Engineer: The target is a DUF985 domain-containing protein from Corallococcus: MVEELVRRLDLKPHPEGGYYRETYRAAFQVQTLRGRRSAGTAIYYLLQRGEFSAWHRVVGADELWLFHDGEPMALHLVHEDGRLESPVLGRDVTQGHQPQVLVPAGVLQAAEPLGAYTLVGCTVSPGFEFADFELPEAEAMVARHPAHEALLRRFAKAGPR

The starting nanobody, numbered sequentially along its chain, is: QVQLQESGGGLVQPGGSLRLSCAASGRTDGIIYMSWFRQAPGKEREFVAVAYWIGDATFYADSVQGRFTVSRDDAKNTVYLQMNSLKPEDTAVYYCAILQRVEESTYKEYWGQGTQVTVSA

Predicted structure:
């Protein structure tokens, strides 16, 4: 199933983990404090068992995660003020799953699928540019949010020693 | 609030096995997951394994994959860590942690006191 999804949706590896493809980039541009950006972008994003979306943030743009298919996904958010949220992205509202989750600009986010795979959409407004993407080192995140050290280390990208 | 108690640590020879338990008591509703971390002397605390209550999923650090198994007993609000083929580098204090939804938009992480595992060469 996962191999077929990657092939059929033409997905490529993402620096944070998993597979993605940009499906939408608005032709209309807006001026932001960080330069000109498309008005919005959207991607498919796929995580399979054993993969995770490493802790990252998008500066200057909000992101929506939209459940599409597969098993539920744990999505962990550490807000700039240190507040932790851990919604479960999924289709079954009666079990407390959220079919979409907002990640505000600057909020640290990490995710892992709770089964064989999860396919989602991610929209970014204003549109995503890698210049806005940050993949912080574990030590920097822990220094800022020591209360969440264990969770921050679990999904940190492996980096230099 | 929830309270966590680890047990089952001890001294074991390389190649041996131990089974750790972590029992949650007090407020036990809203569990998202229970996990195991460990901390060796002079090292940072590191992830070992997790059991989610939602989705019935388990995950492991690469260093223990295939040797350790995490399981849960929902009726007892208890998670177990079966550790097989133990190595001296598995020597550490093992901590249980829980991620719990305590209010609609509020999640908190709680920690146990730890249990010592020593694998003597």

Analyst: Every structure and binding effect here is computed by a predictive model, not measured.

Engineer: What does Tyr33→Gly + Ser105→Arg do for the binder?

Analyst: It is predicted to bind far more weakly, so the parent sequence stays. Tyr33 in CDR1 originally rests against the target's Leu151, while Ser105 in CDR3 grazes the target's Arg83 and Glu85. Glycine removes a packing ring and arginine may repel Arg83, but with no reliable pose, neither swap can be singled out.

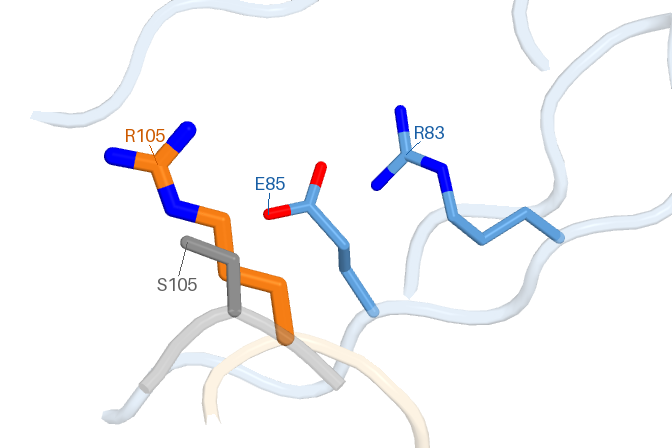
Ser105→Arg near target Arg83 and Glu85, with the old side chain gray, the new one orange and target residues blue. Only one of the repeated predictions is pictured each time, with dashes for its possible hydrogen bonds; a bond that most other predictions lack is treated as absent in the text.

Engineer: How about Phe59→Tyr + Leu99→Pro + Tyr107→Ile?

Analyst: These swaps are expected to reduce affinity sharply and are dropped. In the parent sequence, Phe59 lies against target Glu112 and Leu114, Tyr107 covers target Glu85 and Ser86, and Leu99 brushes target His76, Leu84 and Ser86. The candidate cannot be placed with confidence. Proline might distort CDR3, though changing either aromatic residue could also matter.

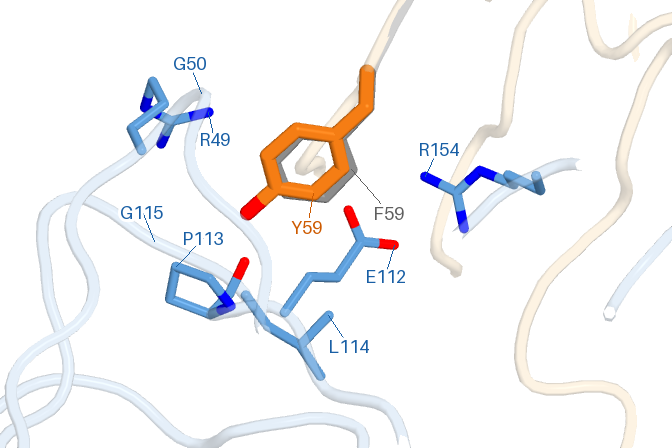
Phe59→Tyr overlaid on the parent's pose, with target residues including Arg49, Glu112 and Leu114.

Engineer: And Ile54→Asn + Tyr107→Pro?

Analyst: This candidate is predicted to bind much more weakly and is set aside. Ile54 makes a hydrophobic contact with target Val88, which polar asparagine probably suits less well. Proline removes the ring over target Glu85 and Ser86 and restricts the backbone. The new pose is uncertain, so both explanations are inferences.

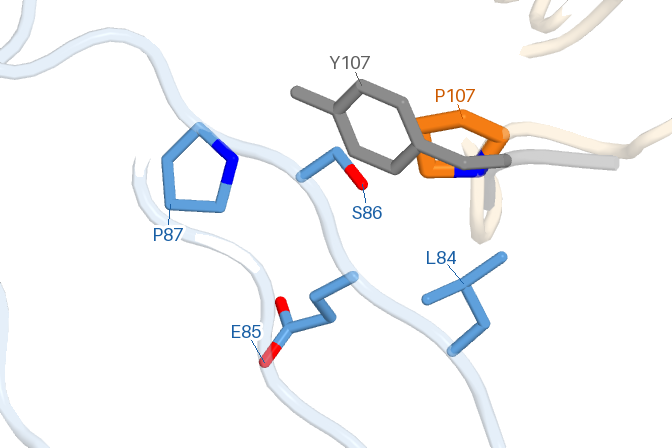
Tyr107→Pro overlaid on the parent's pose, beside target Leu84, Glu85, Ser86 and Pro87.

Engineer: What happens with Tyr52→Trp alone?

Analyst: It is expected to reduce affinity greatly, so tyrosine stays. This CDR2 residue nestles against target Ala74, Glu112 and Leu114 and hydrogen-bonds to target His76 and Glu112. Tryptophan is bulkier and has no hydroxyl. It yields no dependable pose, which suggests that the site needs tyrosine's size, its hydrogen bonding or both.

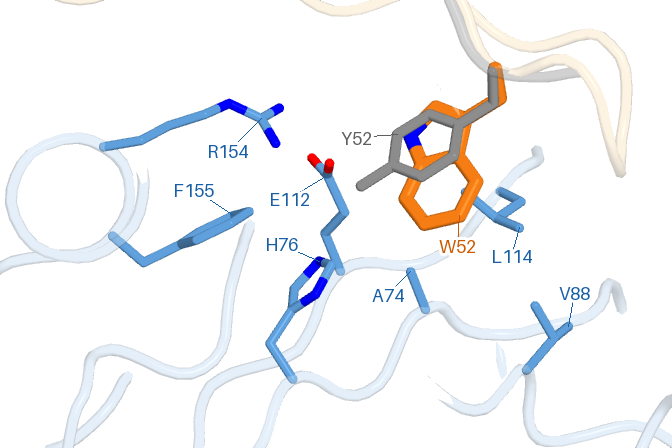
Tyr52→Trp overlaid on the parent's pose, with target residues including Ala74, His76, Glu112 and Leu114.

Engineer: What about Leu99→Phe + Glu109→Asp?

Analyst: With this pair the nanobody is predicted to bind far more weakly, and neither swap is kept. Both original CDR3 residues only skim the target, Leu99 at its His76, Leu84 and Ser86, and Glu109 at its Ala147, His148, Ala150 and Leu151. Such light contacts do not explain the loss, and the candidate's placement is unresolved.

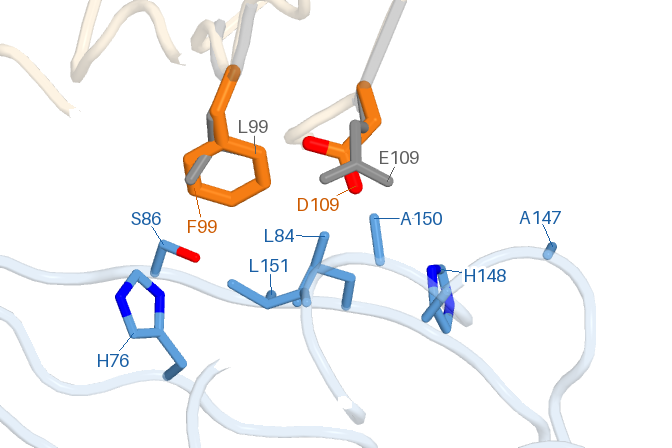
Leu99→Phe + Glu109→Asp overlaid on the parent's pose, with target residues including His76, Leu84, His148 and Leu151.

Engineer: How does Tyr52→Ala + Leu99→Asn + Tyr107→Thr fare?

Analyst: It is predicted to bind more weakly, leaving the parent sequence unchanged. Alanine cannot supply Tyr52's hydrogen bonds to target His76 and Glu112, threonine offers less surface to target Glu85 and Ser86, and asparagine makes binder position 99 polar. Any of these could contribute, and there is no trustworthy pose to inspect.

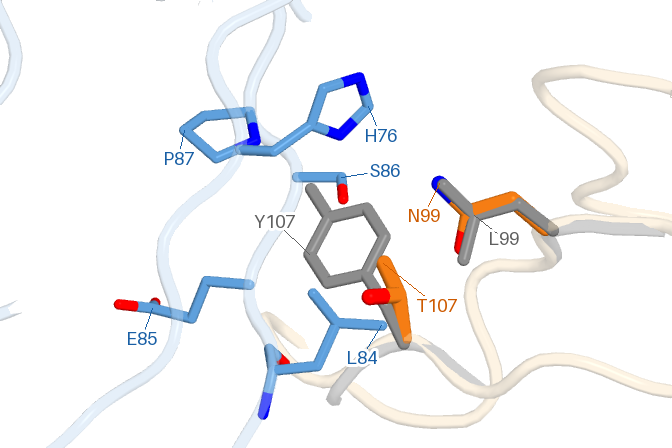
Leu99→Asn + Tyr107→Thr overlaid on the parent's pose, near target His76 and Leu84 through Pro87.

Engineer: What comes of Ile54→Asp + Ala57→Ile + Phe59→Trp?

Analyst: Together they are expected to reduce affinity steeply and are discarded. In the parent's CDR2, Ile54 meets target Val88, while Ala57 and Phe59 both meet target Leu114. A charge beside valine or extra bulk around leucine could disturb this hydrophobic patch, although the model gives no firm arrangement.

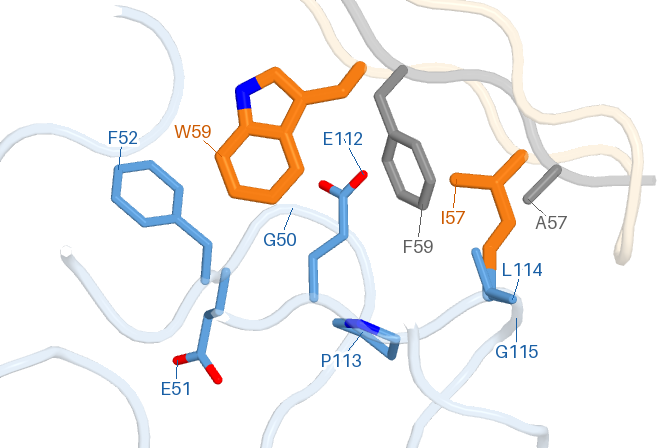
Ala57→Ile + Phe59→Trp, with target residues including Phe52, Glu112, Pro113 and Leu114.

Engineer: And Ser105→Glu?

Analyst: This candidate is predicted to bind more tightly and becomes the parent sequence. Serine makes only glancing contact with target Arg83 and Glu85, while the new glutamate sits near Glu85, a normally unfavorable pairing of like charges. Attraction to Arg83 may compensate, but the contacts here do not explain the gain.

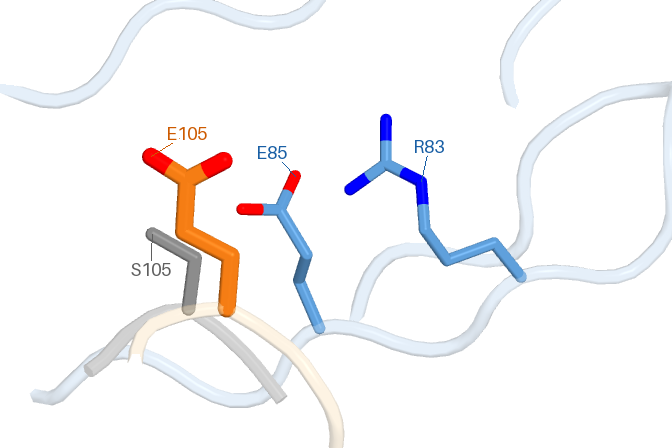
Ser105→Glu beside target Arg83 and Glu85.

Engineer: What does Ile54→Val + Tyr107→Ser do?

Analyst: The pair is expected to enhance affinity, and both swaps carry forward. Val54 keeps the contact with target Val88 and adds target Pro72 and Leu114. Ser107 gives up tyrosine's packing on target Glu85 and Ser86, but stays against target Leu84 and forms a backbone-to-backbone hydrogen bond with it. Smaller side chains may let the loops settle closer, though the credit cannot be divided. Elsewhere, binder Glu44 loses its salt bridge to target Arg153 and its proximity to target Glu139.

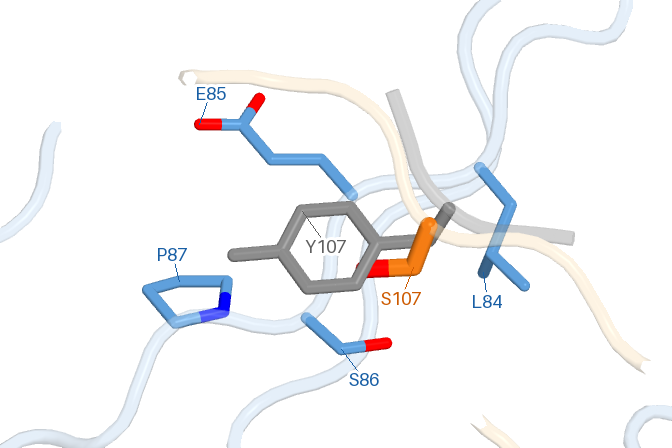
Tyr107→Ser beside target Leu84, Glu85, Ser86 and Pro87.

Engineer: How about Leu99→Ile?

Analyst: It is predicted to bind much more weakly, so leucine remains. Isoleucine still grazes target Leu84 and Ser86 but no longer reaches target His76. Binder Tyr33 now leans on that histidine, and binder Ser107 on target Glu85. These modest shifts hardly account for the drop; branching nearer the backbone may compromise the shape of CDR3.

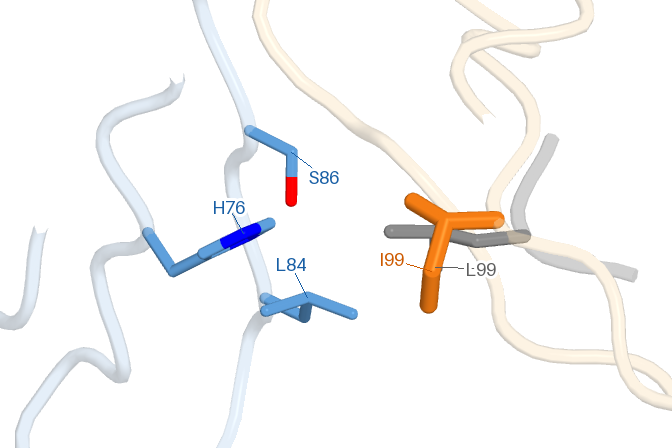
Leu99→Ile near target His76, Leu84 and Ser86.

Engineer: What is the effect of Phe59→Gln?

Analyst: That swap is expected to reduce affinity severely and is rejected. Phe59 rests on target Glu112 in the current parent sequence, whereas the glutamine candidate has no convincing pose. A flexible, polar side chain probably cannot replace the ring's broad packing face.

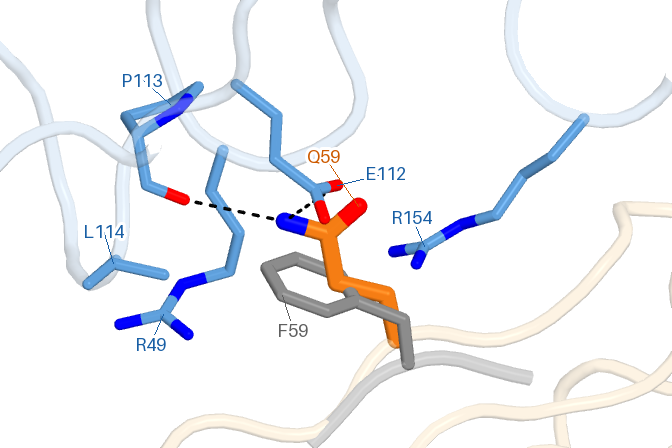
Phe59→Gln, with target residues including Arg49, Glu112 and Leu114.

Engineer: And Arg101→Leu?

Analyst: Predicted affinity is about the same, and the parent sequence stands. Arg101 in CDR3 just reaches target Ser86 and Pro87, and leucine makes no lasting contact. Binder Glu44 regains its salt bridge to target Arg153, along with its closeness to negatively charged target Glu139, while binder Val54 loses target Pro72.

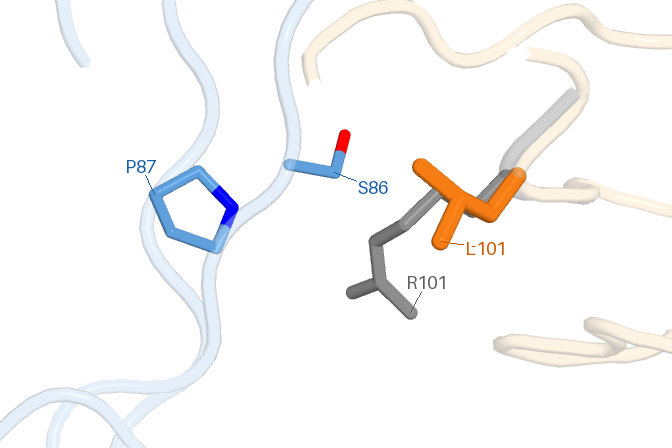
Arg101→Leu near target Ser86 and Pro87.

Engineer: What about Arg101→Gln?

Analyst: With glutamine the nanobody is predicted to bind more tightly, making this the parent sequence. Like leucine, it has no steady target contact and brings the same shifts at binder Glu44 and Val54, but Phe59 also regains target Leu114. Removing the positive charge cannot be the whole reason, since leucine does that too. The benefit seems indirect.

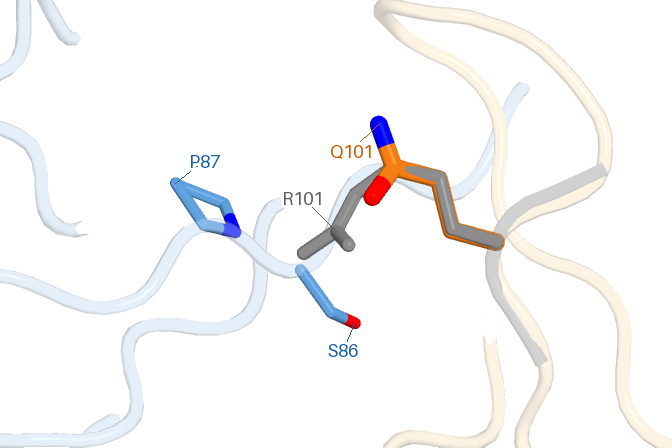
Arg101→Gln near target Ser86 and Pro87.

Engineer: How does Gly55→Glu + Thr58→Glu + Thr106→Asp fare?

Analyst: These swaps are expected to enhance affinity, and all are kept. Where Gly55 scarcely meets target Leu114, Glu55 lies against target Pro72 and Leu114 and hydrogen-bonds to target His97, apparently using both its hydrocarbon stem and its polar tip. Glu58 preserves a backbone hydrogen bond to target Arg49. Asp106 stays against target Arg83 and adds a hydrogen bond to the backbone of target Leu84.

Binder Ile32 and Glu105 also gain packing on target Ser86 and Glu85 respectively, while binder Glu44 loses its salt bridge. The added contacts plausibly explain the gain, but no single swap can claim it.

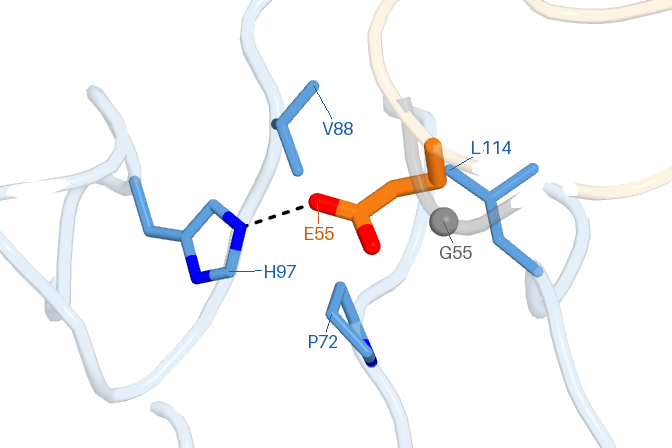
Gly55→Glu among target Pro72, Val88, His97 and Leu114.

Engineer: What happens with Ser107→Tyr?

Analyst: The candidate is predicted to bind more weakly, so serine stays. Tyrosine keeps the backbone bond and packing with target Leu84 and adds contact with target Glu85 and Ser86. However, binder Ile32 loses its contact with Ser86, and binder Asp106 its hydrogen bond to Leu84. The ring seems to gain contacts at its neighbors' expense.

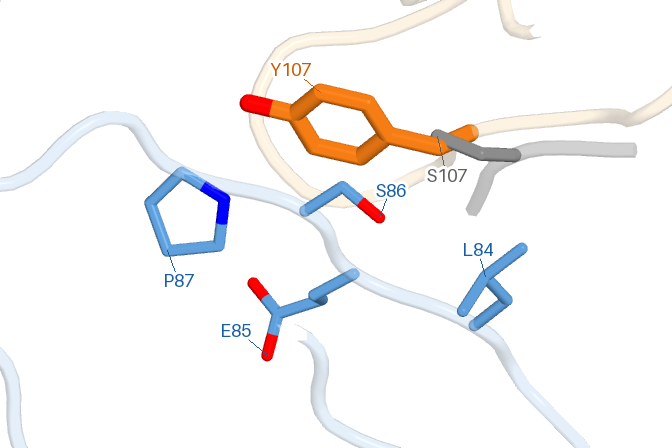
Ser107→Tyr beside target Leu84, Glu85, Ser86 and Pro87.

Engineer: Which design is best overall?

Analyst: The one carrying Ile54→Val + Gly55→Glu + Thr58→Glu + Arg101→Gln + Ser105→Glu + Thr106→Asp + Tyr107→Ser. It is predicted to bind far more tightly than the start, with a confidently modelled interface: QVQLQESGGGLVQPGGSLRLSCAASGRTDGIIYMSWFRQAPGKEREFVAVAYWVEDAEFYADSVQGRFTVSRDDAKNTVYLQMNSLKPEDTAVYYCAILQQVEEEDSKEYWGQGTQVTVSA

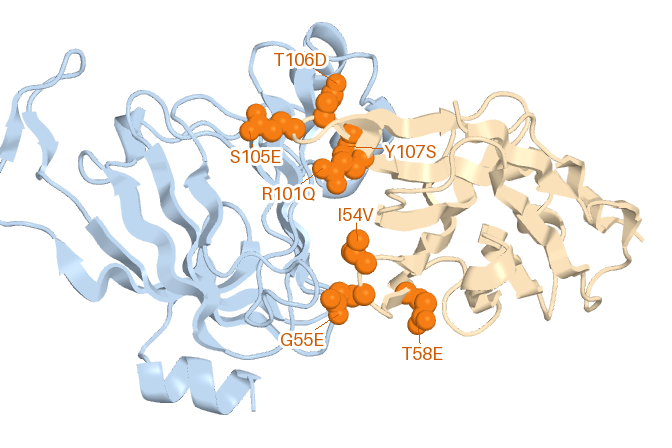
The final complex, with the target pale blue, the binder pale orange and side chains that differ from the start as orange spheres.

Engineer: So what does this target want from a binder?

Analyst: In CDR2, the predictions favor Tyr52 and Phe59 against target Glu112 and Leu114, with tyrosine hydrogen-bonding to that glutamate. Around them, the best design has compact hydrophobic Val54 and Ala57 on target Val88 and Leu114, Glu55 reaching target His97, and a backbone bond from position 58 to target Arg49.

In CDR3, they favor acidic residues followed by a small one. Glu105 forms a salt bridge with target Arg83 in the final model, despite nearby target Glu85, while Asp106 and the backbone of Ser107 bond to the backbone of target Leu84. Leu99 and Gln101 are preferred despite little direct contact. Ile32 adds packing on target Ser86, and framework aromatics cover a target helix, Phe37 and Trp111 on its Ala150 and Phe47 on its Arg154.

The predictions argue against tryptophan at binder position 52, glutamine at 59, isoleucine at 99 and, in the final setting, tyrosine at 107. Prolines in CDR3 and polar residues at 54 also merit caution, though they appear only alongside other swaps.